# Antibody recognition of a Sphingobacterium EF-1α-related domain

The target was the elongation factor 1-alpha C-terminal domain-related protein from Sphingobacterium.

Target sequence: MLEAKNQGWRFPVQWVIRPQSADLHDYRGYAGRVLGEGLTVGEEVLVLPNGSRTRIKSIEFNGEQLQEAQNGSSVIVHLQDEIDISRGDYIISANHPARTEKSFEANISWFENKELDTSQIYLLQTHSKVSKIKIPEILFKYDIHNQEQLYNQSIGLNDIGRVVIKSADEIIFDKQNEFSENSRAIIIDPRTNLTVAAAIL

Starting antibody Fv, with each chain numbered sequentially: VH: EVQLVESGGGLVQPGGSLRLSCAASGFTYSNNEMHWVRQAPGKGLEWVASIDTELDLTYYADSVKGRFTISADTSKNTAYLQMNSLRAEDTAVYYCARKEQRKNSGLRFTYWGQGTLVTVSS VL: DIQMTQSPSSLSASVGDRVTITCRASQSIYYVVAWYQQKPGKAPKLLIYSASTLQSGVPSRFSGSRSGTDFTLTISSLQPEDFATYYCQQSKYDPETFGEGTKVEIK

Folding the sequences together gives this model.
């Protein structure tokens, strides 16, 4: 009997590995890096965003079979059932669901001299993919000197604030206090390709 | 000068269909976020639908989900509201509306069209 | 969905009176509230956004305030052109929602 996990784990799929032989189609491996406690052969998993459930069939590293993969391990996972899984999808521990949302709040730290433009397209980069976003509303800016929330303010260089993010894609994430390794992202200006902010989801 | 002009309203029988258009002009750059807000005779304002073609997002009020479809033609700076399976309670003036385009937010409908009347009656 | 409970539904007032209209949000929406004025046969007109910021061109007799989830529109000295219906609106959460409206009538 597998022991219950406290925090669980996340496995953002970095790429799908297909057999080199056409005779082995549908025998796929999913490459990624383990976040959180770690995963074990036979464990029930949830695939996001589609919501399918299955079990881990095998774990391999450098062609060798493993019974488990710990936090930070880069491994290939095979699943018992054939499920459509793409780059950017998540395999997660079944009893510790993550959030899947297109609209959410985030705390951001702004790194760019050019102020946040609420009408501009930005890119949000998470562990699994890069998505088009807008930041339509600044909810408040932190005033660290007075420990206050300032309303109706712009966000510029070195400011920290709370914003609304709307994404073209469903974003798979956890809140900082629930699963910190899957709660971080960066914001990129697609016109310059510069990182303009760090985000805590 | 920002202008929003609705068209396509009229009289239609229950179960029928209409397509509304909202032509926009006077914006600094192409922006494809458009909203429909309706007002039944003697009643308050009800938000109906919105589209953002930059993010490929559409939103609908529960009262119209599955019956109404919002779309846009960015080359014509025009949004459309396809209304199917119309009911008597859909009778209203339909406004298109757009939010202010600024660096600092403050989500609000600054720009409104004149409205187009849709009457659903036998 | 966020409910915006607006009160009163109507009121009668005289020119020069101070008029107060309230909206209560069913949950926290921060300051993401707008107020609109609508006259018969016309589209709504934006008065106030971000709970308390006056839209350009709107007379200073209009003001807005927030206390938690309670929002208030105040007209400090009612003028003849202010007889209209007023709506609050939240846009923090989808779907965006309006209050039921407050009709301000001549006493």

All structures and outcomes here were computed, and none was tested experimentally.

## The rim and the hydrophobic contact at heavy 55

The first mutant combined heavy G106Y with light Y30W. The glycine had grazed target E137, and the tyrosine had rested on target L139 and F140. The pair was predicted to destabilize the complex. The tryptophan kept the same partners and heavy Y106 reached target T118, S119 and P136, but heavy E54 and K103 lost hydrogen bonds, perhaps displaced by the added bulk. The starting design remained the template.

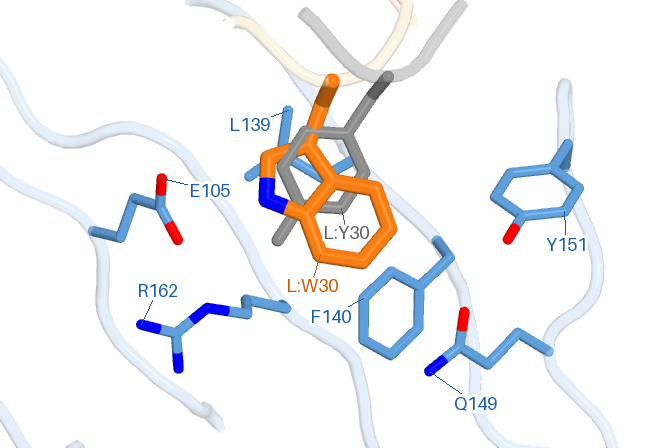
Light Y30W near target L139 and F140, with the old side chain gray, the new one orange and target residues blue. Here and below, any dashes link polar atoms that lie close in one sampled model; the text goes by what most predictions agree on, which may be fewer bonds.

In heavy Y29S/L55D, the tyrosine had no steady partner, whereas the leucine had lain against target I121, K132, I133, K134, K166 and A168. Strong destabilization was predicted, and no reliable binding mode emerged. Despite the nearby lysines, aspartate probably suited this patch poorly, since their hydrocarbon stems offer a nonpolar surface.

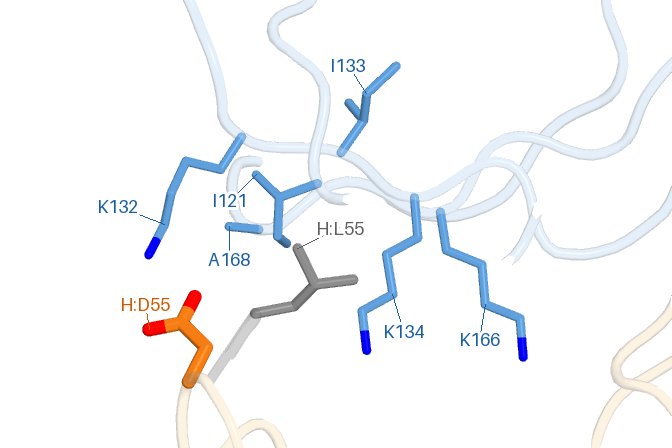
Heavy L55D laid onto the earlier pose, beside target I121, K132 and K134.

Heavy L55Y with light Y93N changed the same leucine and a tyrosine that skimmed target E105. This mutant was predicted to destabilize the complex. Heavy Y55 retained only target I121 and K132, and light N93 found no lasting partner. The ring may have been too large for the leucine's place.

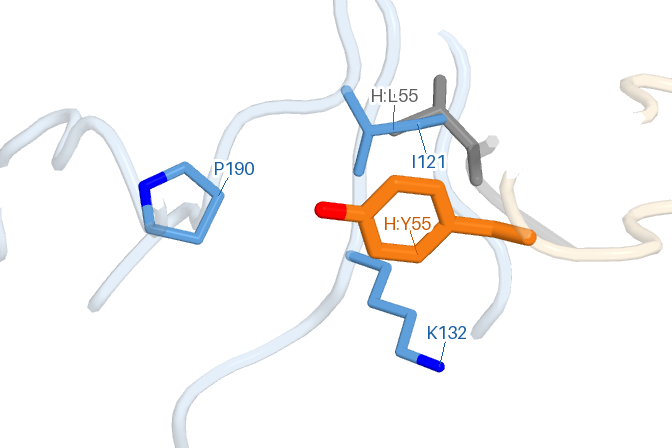
Heavy L55Y near target I121 and K132, with the old binder laid onto the new pose.

Heavy L55I/Q101Y paired another swap of that leucine with one at a glutamine that brushed target S119. The mutant was predicted to stabilize the complex and became the template. The isoleucine kept four of the leucine's partners, while the tyrosine spread over target S119, K134 and P136. Heavy N31 gained hydrogen bonds to target S119 and K134, and heavy E33 a salt bridge to target K166. Retaining an aliphatic contact while adding an aromatic one plausibly helped, though neither swap was tested alone.

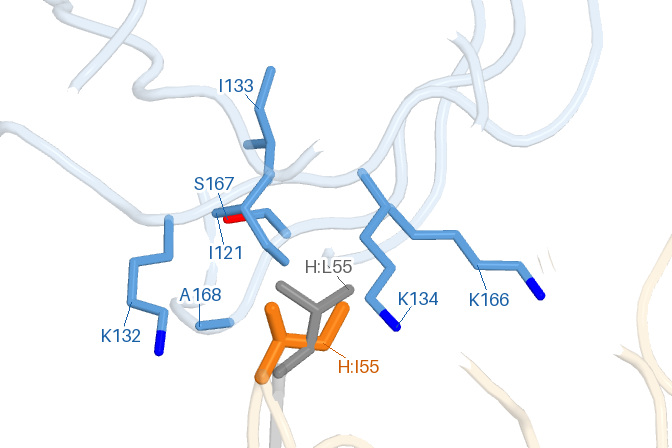
Heavy L55I among target K132, K134, K166 and A168.

## The CDR3 loops and their heavy CDR2 neighbours

Heavy K103R with light Y93L replaced a lysine lying against target D117 and the tyrosine skimming target E105. Together they were predicted to stabilize the complex, and both entered the template. The arginine formed a salt bridge with target D117, and the leucine settled on target S103 and F104. Either charge pairing or nonpolar packing could have explained the gain.

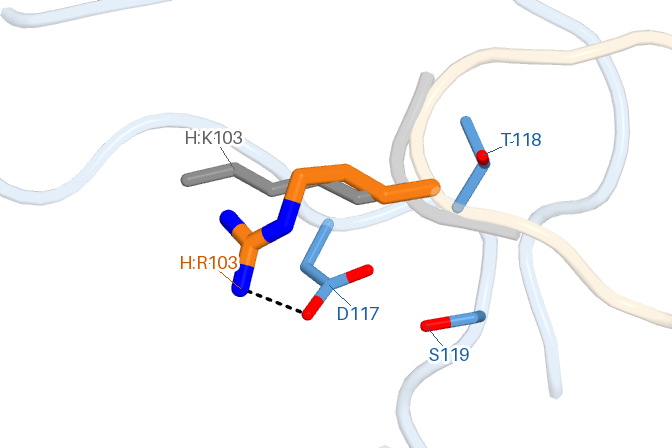
Heavy K103R beside target D117, T118 and S119.

Heavy E54W/T58W altered a glutamate paired with target K134 and a threonine sharing a backbone hydrogen bond with target K102. The prediction was a severely destabilized complex, with no dependable arrangement of the partners. Lost charge pairing and crowding by two indoles were both plausible causes.

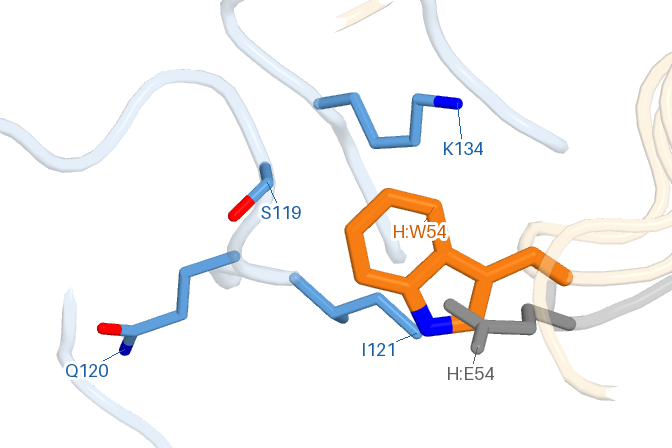
Heavy E54W near target I121 and K134.

Before heavy R102K/L107T, the arginine had a backbone hydrogen bond with target T118, and the leucine touched target P136 and had a backbone bond with target E137. The swaps were predicted to destabilize the complex. Both backbone bonds survived, and the threonine added another hydrogen bond to target E137 but left P136. The polar contact may have been a poor trade for nonpolar packing.

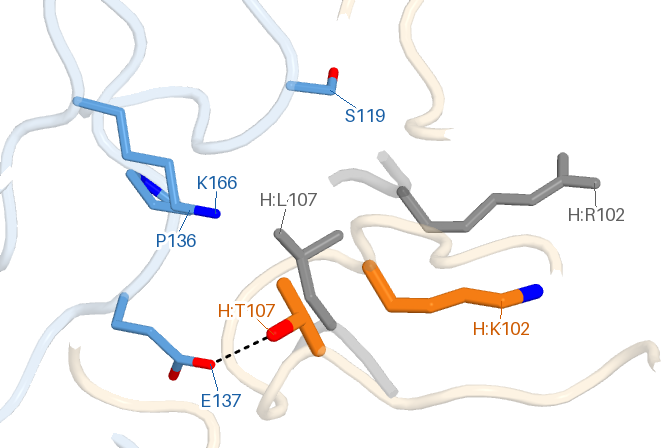
Heavy L107T and R102K, shown with target S119, P136 and E137.

Heavy T58E/L107F revisited the threonine bonded to target K102 and the leucine on target P136. The complex was predicted to be greatly destabilized. The glutamate made no steady contact, and the phenylalanine touched target P136 and K166 but lost the bond to E137. Heavy N31 also lost its hydrogen bonds, suggesting that the larger residues disturbed the surrounding fit.

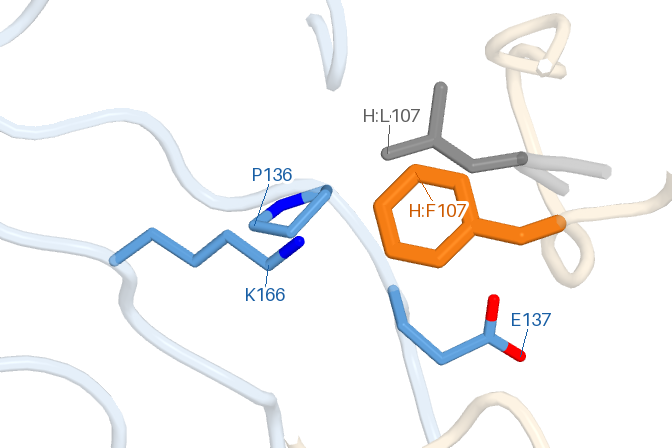
Heavy L107F near target P136, E137 and K166.

Heavy L57A with light D94I changed a leucine against target K166 and an aspartate against target S103. Predicted to stabilize the complex, this mutant became the template. The alanine met target A168, while the isoleucine touched target K166 and S103 and made a backbone hydrogen bond with the latter. Heavy Y59 bonded to the backbone of target S167, and heavy R103 paired with target E115. Trimming one side chain may have let the other cover the lysine's stem.

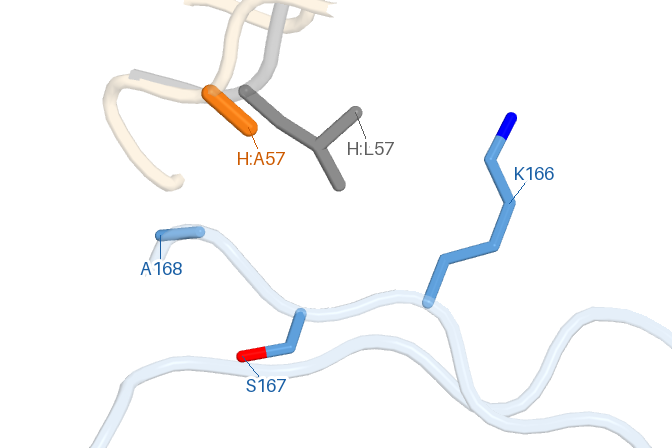
Heavy L57A beside target K166, S167 and A168.

## Polar contacts at the lysines and acidic edges

In heavy N31E with light K92N, the asparagine had hydrogen-bonded to target K134 and the S119 backbone, and the lysine had paired with target E105 and touched L139. The swaps were predicted to destabilize the complex markedly. The glutamate found no steady partner, and light N92 bonded to target K114 instead. That contact apparently could not replace the lost bonds and salt bridge.

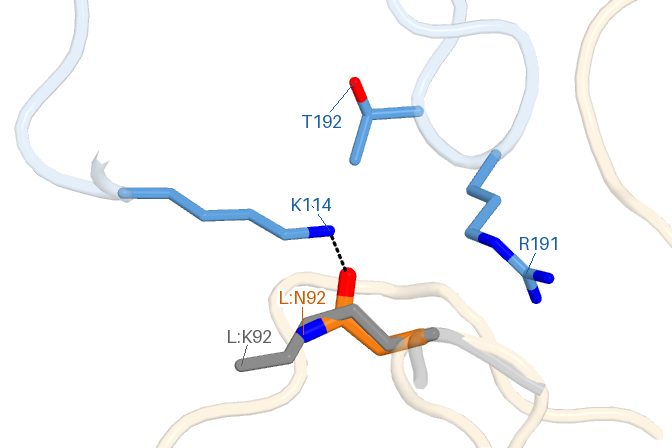
Light K92N near target K114, with the old binder laid onto the new pose.

Heavy E33W/D52E changed two acids, paired with target K166 and K134 respectively. A large destabilization was predicted. The antibody shifted, and although heavy E52 still paired with target K134, the tryptophan scarcely reached K166 and heavy Y101 lost S119 and K134. Preserving just one of these salt bridges, on a longer side chain, seemed insufficient.

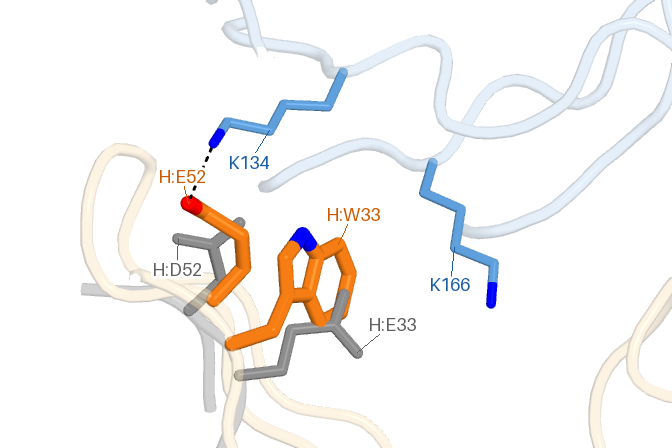
Heavy D52E and E33W with target K134 and K166.

Heavy E33Q/D52Q put amides in place of the same two lysine partners. This was predicted to destabilize the complex severely, leaving no well-defined binding mode. Glutamine can hydrogen-bond but cannot form a salt bridge, so charge probably mattered at one or both positions.

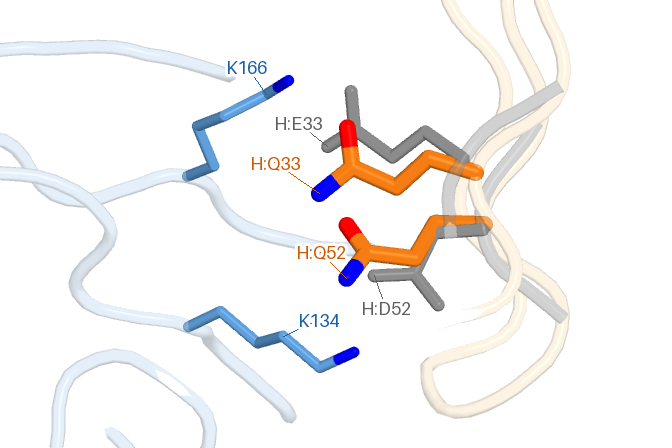
Heavy E33Q and D52Q laid onto the earlier pose, near target K134 and K166.

Heavy D52N/G106T swapped the aspartate paired with target K134 and the glycine grazing target E137. Again the predicted destabilization was large, and the antibody had no reliable placement. Asparagine preserved size but removed charge, while threonine may have restricted a loop that needed glycine's flexibility.

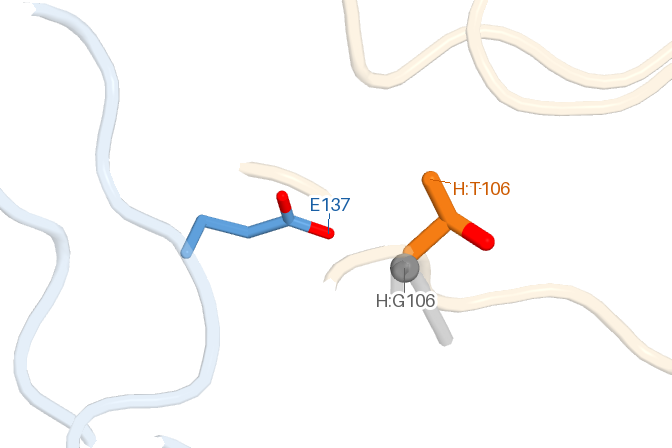
Heavy G106T laid onto the earlier pose, beside target E137.

Heavy E54Q/Y59D replaced the other acid on target K134 and a tyrosine that lay on target K102 and K166 and bonded to the S167 backbone. The mutant was predicted to be far less stable in complex. The antibody moved, and neither new residue held a contact. Losing a salt bridge and an aromatic surface together probably loosened heavy CDR2.

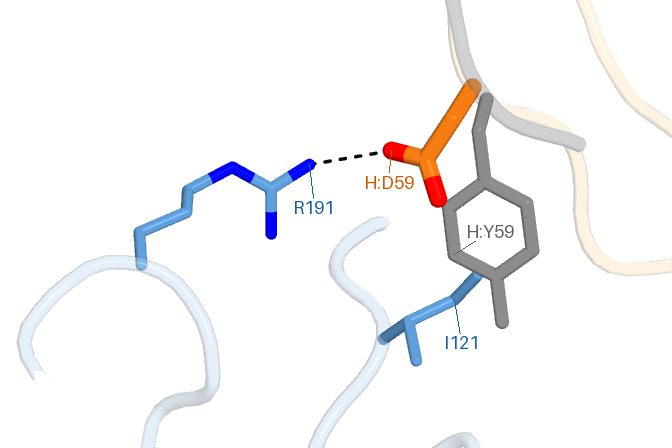
Heavy Y59D with target I121 and R191, the old binder laid onto the new pose.

Heavy Y59T/R103S shortened that tyrosine and the arginine that paired with target E115 and touched D117. The swaps were predicted to destabilize the complex. The threonine only just reached target K102, and the serine had just a backbone hydrogen bond with target T118. Both were probably too short to stand in for their predecessors.

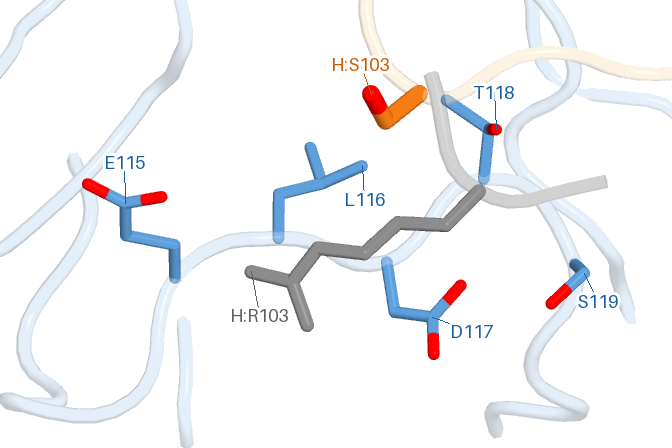
Heavy R103S near target E115, D117 and T118.

## The resulting interface

The best design carried heavy L55I/L57A/Q101Y/K103R and light Y93L/D94I. Its interface was modelled with confidence, and its complex was predicted to be far more stable than the starting one.

Final sequence: VH: EVQLVESGGGLVQPGGSLRLSCAASGFTYSNNEMHWVRQAPGKGLEWVASIDTEIDATYYADSVKGRFTISADTSKNTAYLQMNSLRAEDTAVYYCARKEYRRNSGLRFTYWGQGTLVTVSS VL: DIQMTQSPSSLSASVGDRVTITCRASQSIYYVVAWYQQKPGKAPKLLIYSASTLQSGVPSRFSGSRSGTDFTLTISSLQPEDFATYYCQQSKLIPETFGEGTKVEIK

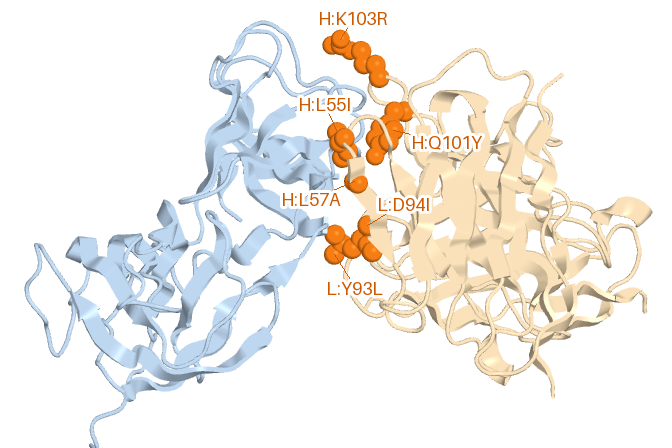
The whole final complex, with the target pale blue, the antibody pale orange and side chains differing from the start as orange spheres.

Because every mutant carried two swaps, preferences at single positions remained inferences. The predictions favored acids facing the target's lysines, with heavy D52 and E54 on K134 and heavy E33 on K166, supported by hydrogen bonds from heavy N31. At the edges they favored bases, with heavy R103 near target E115 and D117 and light K92 on target E105.

Between these charges, the predictions favored closely fitted packing: aliphatic residues at heavy 55 and 107 and light 93 and 94, a small one at heavy 57, and tyrosines at heavy 59 and 101. Light Y30 and Y31 covered the region around target L139. The changes to avoid, on these predictions, were neutralizing the acids, placing a charge or ring at heavy 55, enlarging heavy 58 or 106, and shortening heavy 59 or 103.